User: The target is a CbrC family protein from Bacteroidota. What is its binding site like?

Target: MGQLFELISNQAVKNLDDGYTECHVCQKTGVDLYPYQGKVTLEDGTVDDGIYAVCYECLKTKPLVHTCDFLYMETIEKHLDSQSLTKVQKAEHKEILAKKYNQSPDIPLFLQRPDQPLCCKDITEFTGYPGNDEELYKISENNIYWEEGIKEKSKYYDFRKYGSPESLHEIASFECRHCGKKYFTFQFT

Starting minibinder: MSLEELEEIVREKLRRRGIVSIELIAVKAKKTKDPKRDRFFFVFIVVDKDGVEKIVIVEINALGKVRPYTFISEEDAEYFLRRRV

Computed backbone of the complex, before any changes:
């Protein structure tokens, strides 16, 4: 579990490099900024949907919501439906996981839709992108391929058979902190 | 930055990846309450170094920073062009 962000291993945390100099929520400068893509409800009830740079304190304390939150809520619900849970327990878990998701920055960046793997009724920890082809092949061999929307998830994706991705940022690796299962996503646009 | 300046930044990024032909077919904008936070999506038909025609959607912010991108199918591009952001 990451020290700064629960869903992101420490070595995988990256500061924002989009040129912004202030938090889009609190306007504080001189602080680390993290990537986001979402909205916040302001005190007057209006919605600011142009939130792309957020400081740690605002991620933790403000009512931020990722732009495509509803798509990931569907993924969470599918996972929880596959668990032996009562209707009340499902609602409680969904609320906890939605908060964890929305309090986490856009690390990794999902090119198509938010799809951080789920395991053991929890969101997995992002462990990084492969740095080179050797790391990519190790992920292909050791991690389970995760793609939401396929009822029977593939155990892995064979890049030797299907060809390497055009960018290593298309591949993100994850680990369940409860059982240690490793996953990867592969999204391209 | 102007839209023309942003487009040129994106074109240069594509040229650095070895793209030899770049044709703009659409631009979509995500406007926000602060113009410095606006996002722009450039849709190009490109030809790579091997002569293969592909489509790419490149997102860039109003400050000239380009997000990671990859080539997409014609079907995905048509879907993107029909949707509103």
């Amino acid at each position: 579990m990451g020290q700064l962000f629960e869903l992101i291993s420490n070595q995988a945390v990256k500061n924002l490099d989009d040129g912004y100099t202030e938090c889009h929520v609190c306007q504080k400068t001189g602080v680390d900024l993290y990537p986001y893509q979402g909205k916040v409800t302001l005190e007057d009830g209006t919605v600011d949907d142009g939130i792309y740079a957020v400081c740690y304190e605002c991620l933790k304390t403000k009512p931020l919501v990722h732009t495509c939150d509803f798509l990931y809520m569907e993924t969470i619900e599918k996972h929880l439906d596959s668990q032996s849970l009562t209707k009340v327990q499902k609602a409680e878990h969904k609320e906890i996981l939605a908060k964890k998701y929305n309090q986490s920055p856009d690390i990794p960046l999902f090119l198509q839709r938010p799809d951080q793997p789920l395991c053991c009724k929890d969101i997995t920890e992002f462990t990084g992108y492969p740095g080179n082809d050797e790391e990519l092949y190790k992920i292909s061999e050791n991690n389970i391929y995760w793609e939401e929307g396929i009822k029977e998830k593939s155990k892995y994706y064979d890049f030797r058979k299907y060809g390497s991705p055009e960018s290593l940022h298309e591949i993100a690796s994850f680990e369940c902190r409860h059982c240690g299962k490793k996953y990867f996503t592969f999204q391209f646009t | 930055m102007s839209l023309e300046e942003l487009e040129e930044i994106v074109r240069e990024k594509l040229r650095r990846r070895g793209i030899v032909s770049i044709e703009l077919i659409a631009v979509k904008a995500k406007k926000t309450k602060d113009p410095k936070r606006d996002r722009f999506f450039f849709v190009f038909i490109v030809v790579d170094k091997d002569g293969v025609e592909k489509i790419v959607i490149v997102e860039i912010n109003a400050l000239g920073k380009v997000r990671p991108y990859t080539f997409i199918s014609e079907e995905d591009a048509e879907y993107f062009l029909r949707r509103r952001v």

Model: The site is mostly loops, with acidic residues such as Asp18, Asp48 and Asp49 alongside the rings of Tyr20, His24 and Tyr52. All structures and outcomes here are computed, with no experimental test behind them.

User: Call the best design so far the parent. Where does the R37Y, P68G variant stand against it?

Model: Far behind in predicted binding. Binder Arg37 normally forms a salt bridge with target Asp48, hydrogen-bonds to the His24 and Gly50 backbones and rests against His24 and Tyr52, while binder Pro68 meets target Leu109. The variant cannot be placed reliably, and either substitution could be responsible.

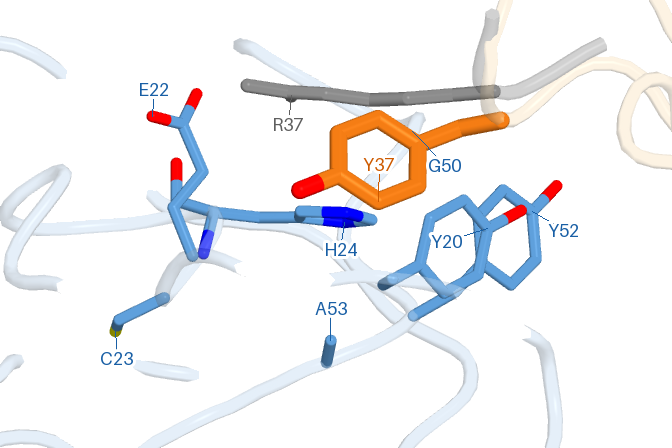
R37Y is overlaid on the parent's pose near target His24, Gly50 and Tyr52, with the old side chain gray, the new orange and target residues blue. Throughout, dashed lines are the polar contacts of just the one model drawn; the text counts only contacts that most of the models share.

User: What is the net effect of R17A with R37F?

Model: A large predicted loss, with no dependable binding position. Binder Arg17, in the first helix, only grazes target Glu166, so the likelier cause is phenylalanine lacking the charge and hydrogen-bond donors of binder Arg37.

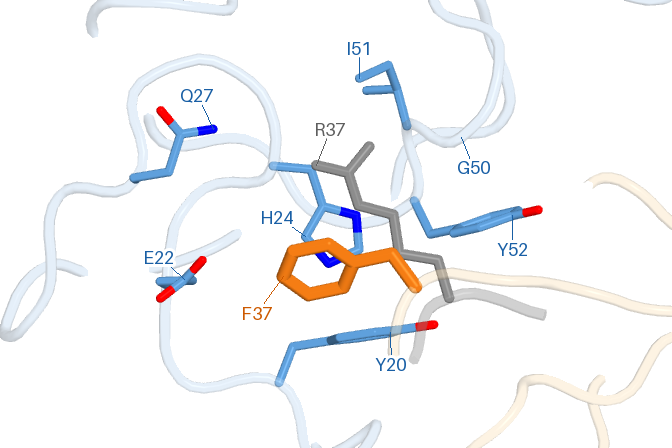
R37F is shown with target His24, Gly50 and Tyr52.

User: What would you anticipate from R37K with F71Y?

Model: A steep decline in modelled binding. Binder Lys37 retains only target His24, binder Lys33 stops leaning on target Asp48, and the new tyrosine meets target Thr189. Positive charge alone seems a poor replacement for arginine's broad, hydrogen-bonding tip.

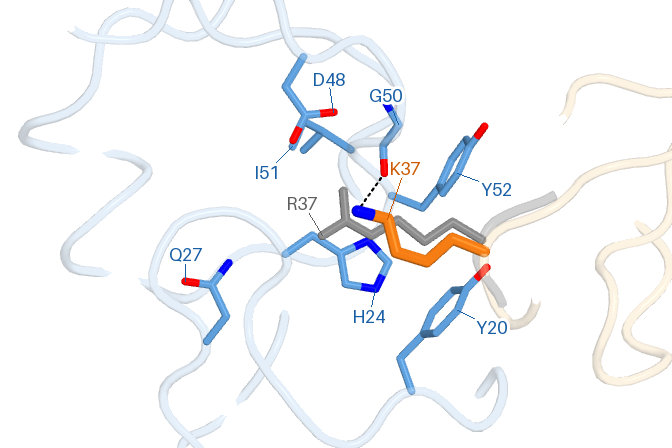
R37K is shown with target His24, Asp48 and Tyr52.

User: Would K30N with F71V be worth keeping?

Model: No, predicted binding declines. In the binder's first strand, Lys30 trades its salt bridge and backbone hydrogen bond with target Asp49 for asparagine's bond to target Tyr52. The valine touches target Thr189. Losing the charge pair may outweigh these gains.

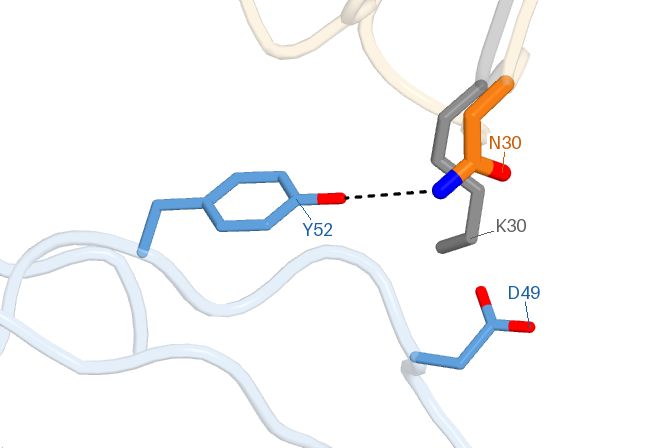
K30N is shown with target Asp49 and Tyr52.

User: Where does R39Q, K65I, R67N stand?

Model: Behind the parent, by prediction. On the binder's strands, Gln39 hydrogen-bonds to target Tyr20 but loses the Asp18 salt bridge, Ile65 still touches target Asp18, and Asn67 gives up target Gln37 and Leu109. Removing positive charges probably suits this acidic patch poorly.

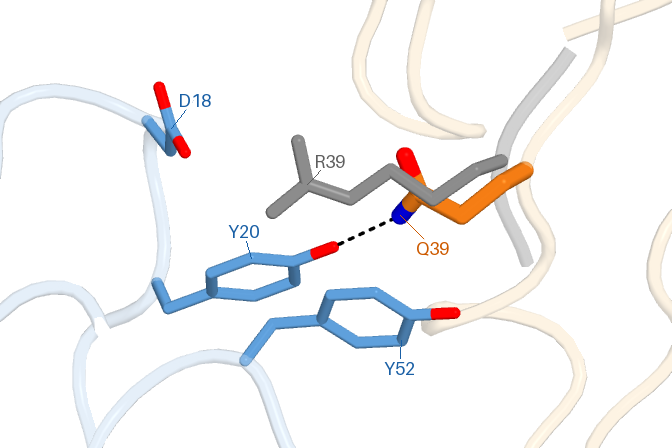
R39Q is shown with target Asp18, Tyr20 and Tyr52.

User: What is the net effect of K30I, K33H and R37S?

Model: A large computed loss, without a trustworthy arrangement of the complex. The replaced side chains supply the salt bridges to target Asp48 and Asp49, so this likely removes an anchor.

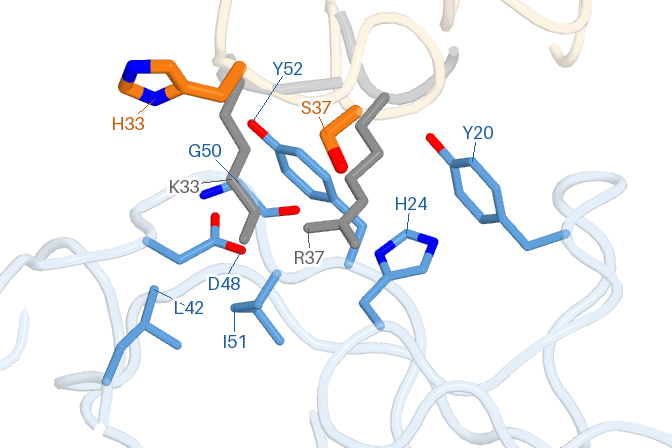
R37S and K33H are overlaid on the parent's pose near target His24, Asp48 and Tyr52.

User: What would you expect from R39N, L63F and R67Y?

Model: A sharp predicted decline, with the binder's placement uncertain. The lost arginines engage target Asp18 and Gln37, and phenylalanine may be too bulky where binder Leu63 fits against target Gly19 and Tyr20. These effects cannot be separated.

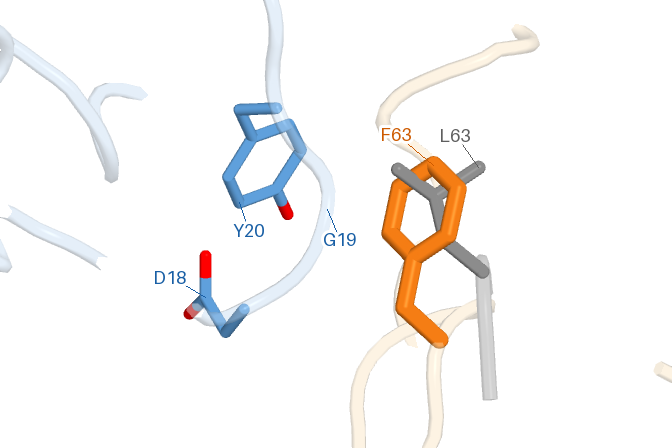
L63F is shown with target Asp18, Gly19 and Tyr20.

User: Is K54R with I72R worth adopting?

Model: Yes, predicted binding improves, and this becomes the parent. Neither original residue holds a target contact, nor does binder Arg54, but Arg72 reaches from a binder loop to target Phe188. The binder shifts: its Arg39 bonds to target Tyr20, its Lys65 pairs with target Asp17 and its Tyr69 meets target Leu111, although its Pro68 leaves target Leu109. The benefit may come from this reseating.

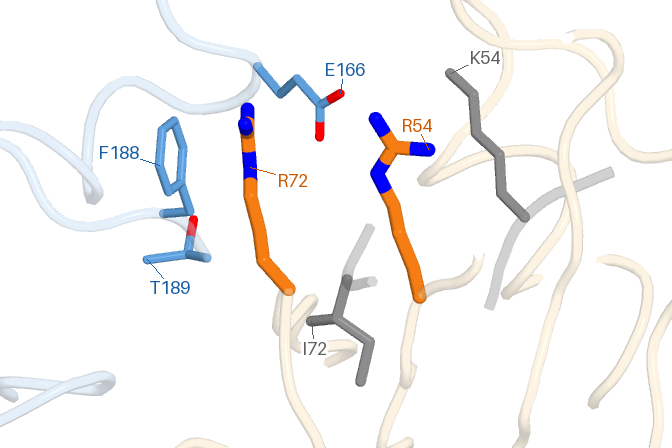
I72R and K54R are shown with target Glu166, Phe188 and Thr189.

User: How does K13H, R39K, R67K compare with that parent?

Model: It falls behind in modelled binding. Binder Lys39 stays against target Tyr52 but loses arginine's links to Asp18 and Tyr20. Binder Lys67 keeps a salt bridge to target Asp18 but leaves Leu16, and binder His13 drops a faint contact with target Thr189. Any of these losses could contribute.

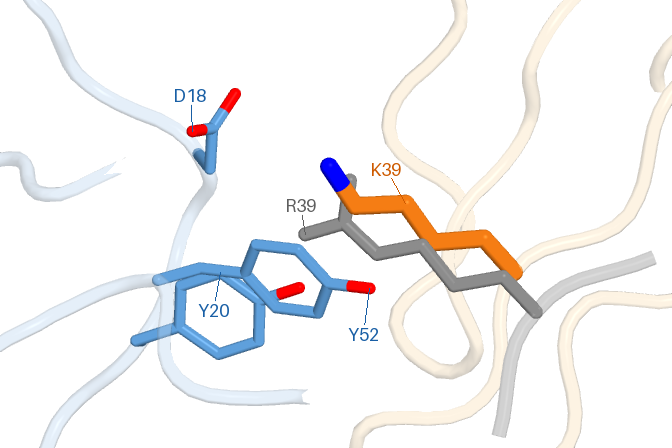
R39K is shown with target Asp18, Tyr20 and Tyr52.

User: What is the net result of K13Q with R39H?

Model: A predicted loss. Binder Gln13 has no lasting contact, and binder His39 keeps target Tyr52 without engaging Asp18 or Tyr20. Binder Phe80 also leaves target Leu111, so position 39 may be only part of the cause.

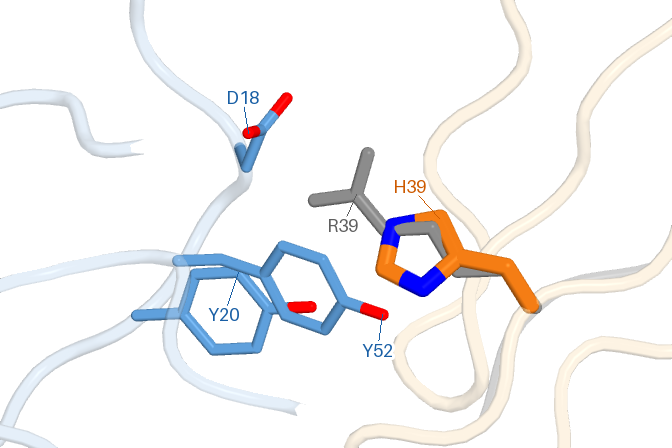
R39H is shown with target Asp18, Tyr20 and Tyr52.

User: What do you anticipate from R39K, L63P and S73K?

Model: A predicted improvement, so all three carry forward. Binder Pro63 sits against target Gly19 and Tyr20 as leucine did, and binder Asn61 gains contact with that tyrosine. Binder Lys39 again keeps only target Tyr52, while binder Lys73 has no steady partner. Proline may stiffen its loop favorably, though no variant isolates it. Arginine at binder position 39 is evidently dispensable here.

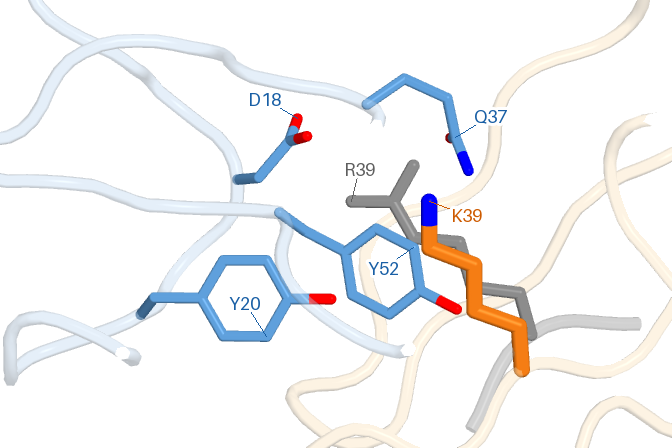
R39K is shown with target Asp18, Tyr20, Gln37 and Tyr52.

User: Would you keep P35S with D76N?

Model: No, computed binding declines. Neither original residue steadily touches the target, and Asn76, in the binder's second helix, actually gains target Gln112. The contacts do not explain this result.

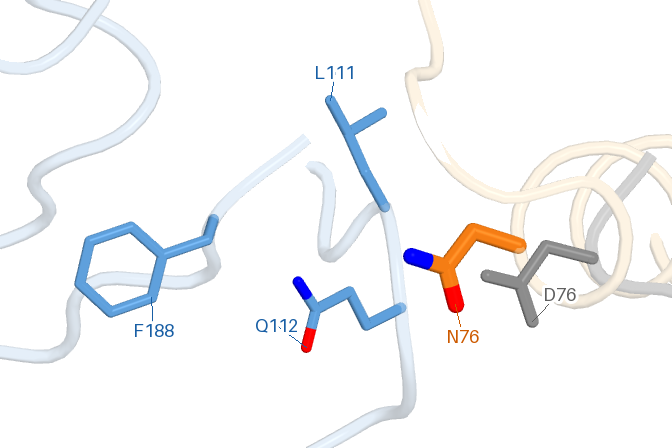
D76N is shown with target Leu111, Gln112 and Phe188.

User: Where does K30R with N61L stand?

Model: Far behind, by prediction. Binder Arg30 keeps the salt bridge to target Asp49 and adds hydrogen bonds. Binder Leu61 loses asparagine's bond to the target Asp18 backbone, though a backbone bond to Tyr20 appears. The binder moves, and its Arg37 swaps target Asp48 for Glu22 and stops resting against Tyr52. That disturbance may outweigh the additions.

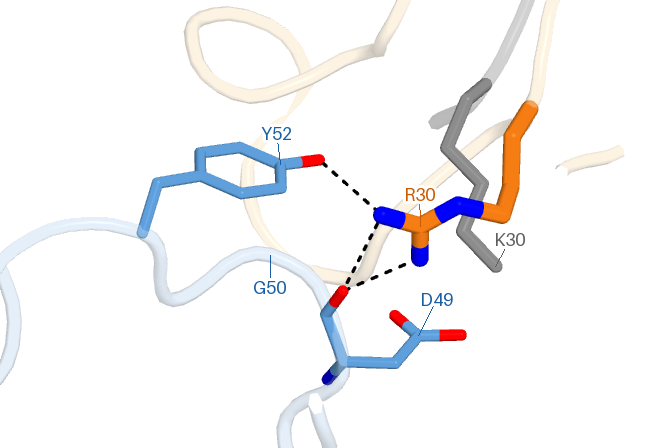
K30R is shown with target Asp49, Gly50 and Tyr52.

User: What is the net effect of S21K, D34K and D76N?

Model: A predicted loss. Replacing binder Asp34 removes a like charge near target Glu22, leaving lysine brushing target Gln27. Binder Asn76 bonds to the target Thr189 backbone, and binder position 21 stays unengaged. These seemingly helpful changes leave the loss unexplained.

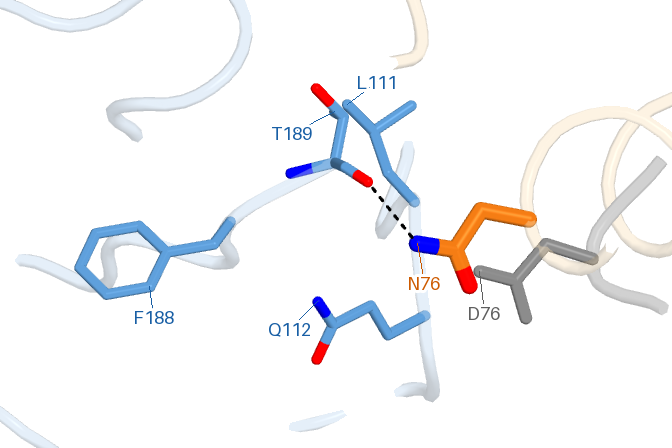
D76N is shown with target Gln112, Phe188 and Thr189.

User: What would you expect from K33L, R67K and T70V?

Model: Essentially no predicted change, so the parent stays. Binder Leu33 keeps target Asp48 but loses Leu42. Binder Lys67 keeps the target Asp18 salt bridge but loses a bond to the Asp17 backbone. Binder Val70 sits more snugly against target Thr189, perhaps compensating.

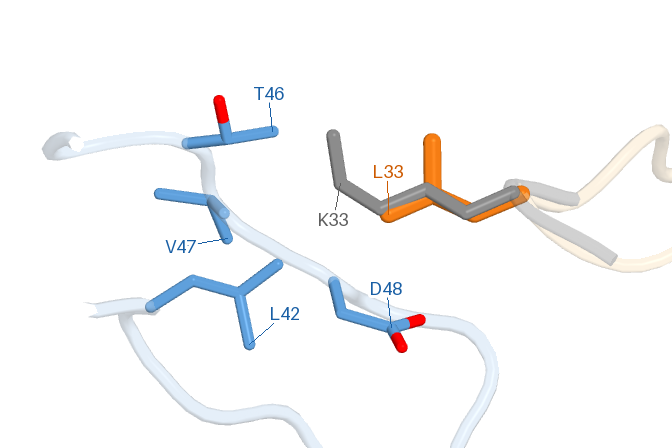
K33L is shown with target Leu42 and Asp48.

User: Are K30M, R37Q and P63D worth keeping?

Model: No, modelled binding drops sharply, and no reliable complex emerges. Neutral side chains cannot preserve the salt bridges to target Asp49 and Asp48, and replacing proline with aspartate may repel target Asp18.

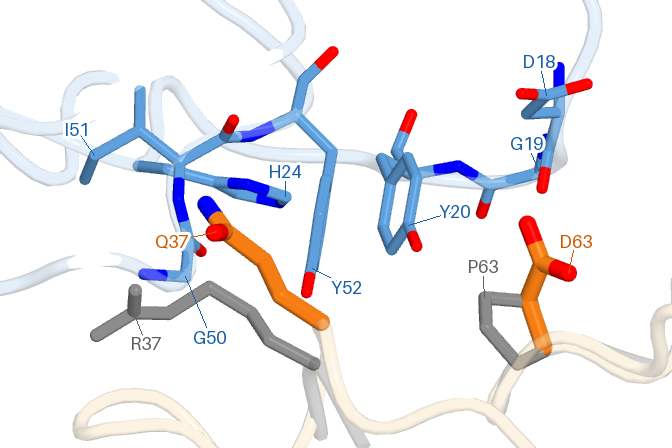
R37Q and P63D are overlaid on the parent's pose near target Asp18, Tyr20, His24 and Tyr52.

User: Where does D34E with R83K stand?

Model: Behind in predicted binding. Binder Glu34 no longer sits close to target Glu22, and binder Lys83 trades contact with target Cys68 for a salt bridge to Asp106. Other contacts form, but binder Lys65 loses its bond to the target Asp17 backbone. No clear cause stands out.

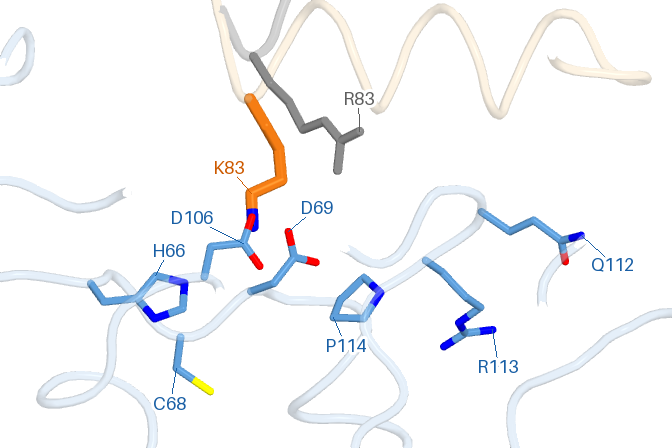
R83K is shown with target Cys68, Asp69 and Asp106.

User: Which design is best overall?

Model: The one carrying R39K, K54R, L63P, I72R and S73K. It is predicted to bind far better than the start, with a confidently modelled interface.

Its sequence: MSLEELEEIVREKLRRRGIVSIELIAVKAKKTKDPKRDKFFFVFIVVDKDGVERIVIVEINAPGKVRPYTFRKEEDAEYFLRRRV

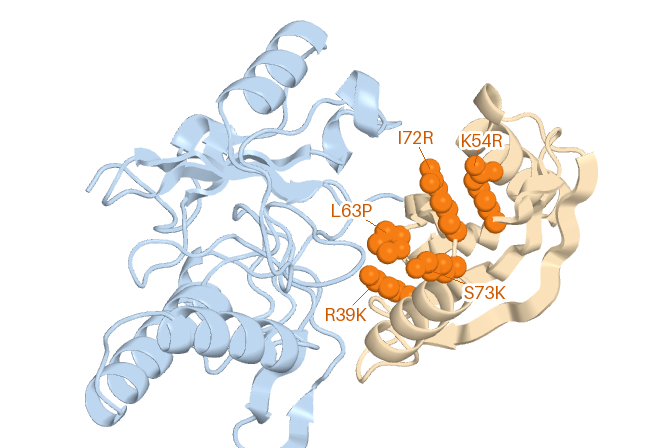
The final complex shows the target in pale blue and the binder in pale orange, with side chains changed from the start as orange spheres.

User: What does this target want from a binder?

Model: The predictions favor positive, hydrogen-bonding side chains facing its acidic loops. Binder Arg37 is the clearest case: every variant replacing it fares far worse, even with lysine, though each also carries other substitutions. The favored design also pairs binder Lys30, Lys65 and Arg67 with target Asp49, Asp17 and Asp18, respectively.

Close packing surrounds these charges. Binder Asn61 and a compact Pro63 fit the target loop from Asp18 to Tyr20, and lysine or arginine at binder position 39 lies against target Tyr52. The binder's aromatic Tyr69 and Phe71 cover target Leu111, while its Tyr79 and Arg83 meet target Leu71 and Cys68.

The predictions argue against stripping the positive charges, and more tentatively against leucine at binder position 61 or an aromatic or acidic residue at 63. They favor preserving the Arg37 network over simply adding contacts elsewhere.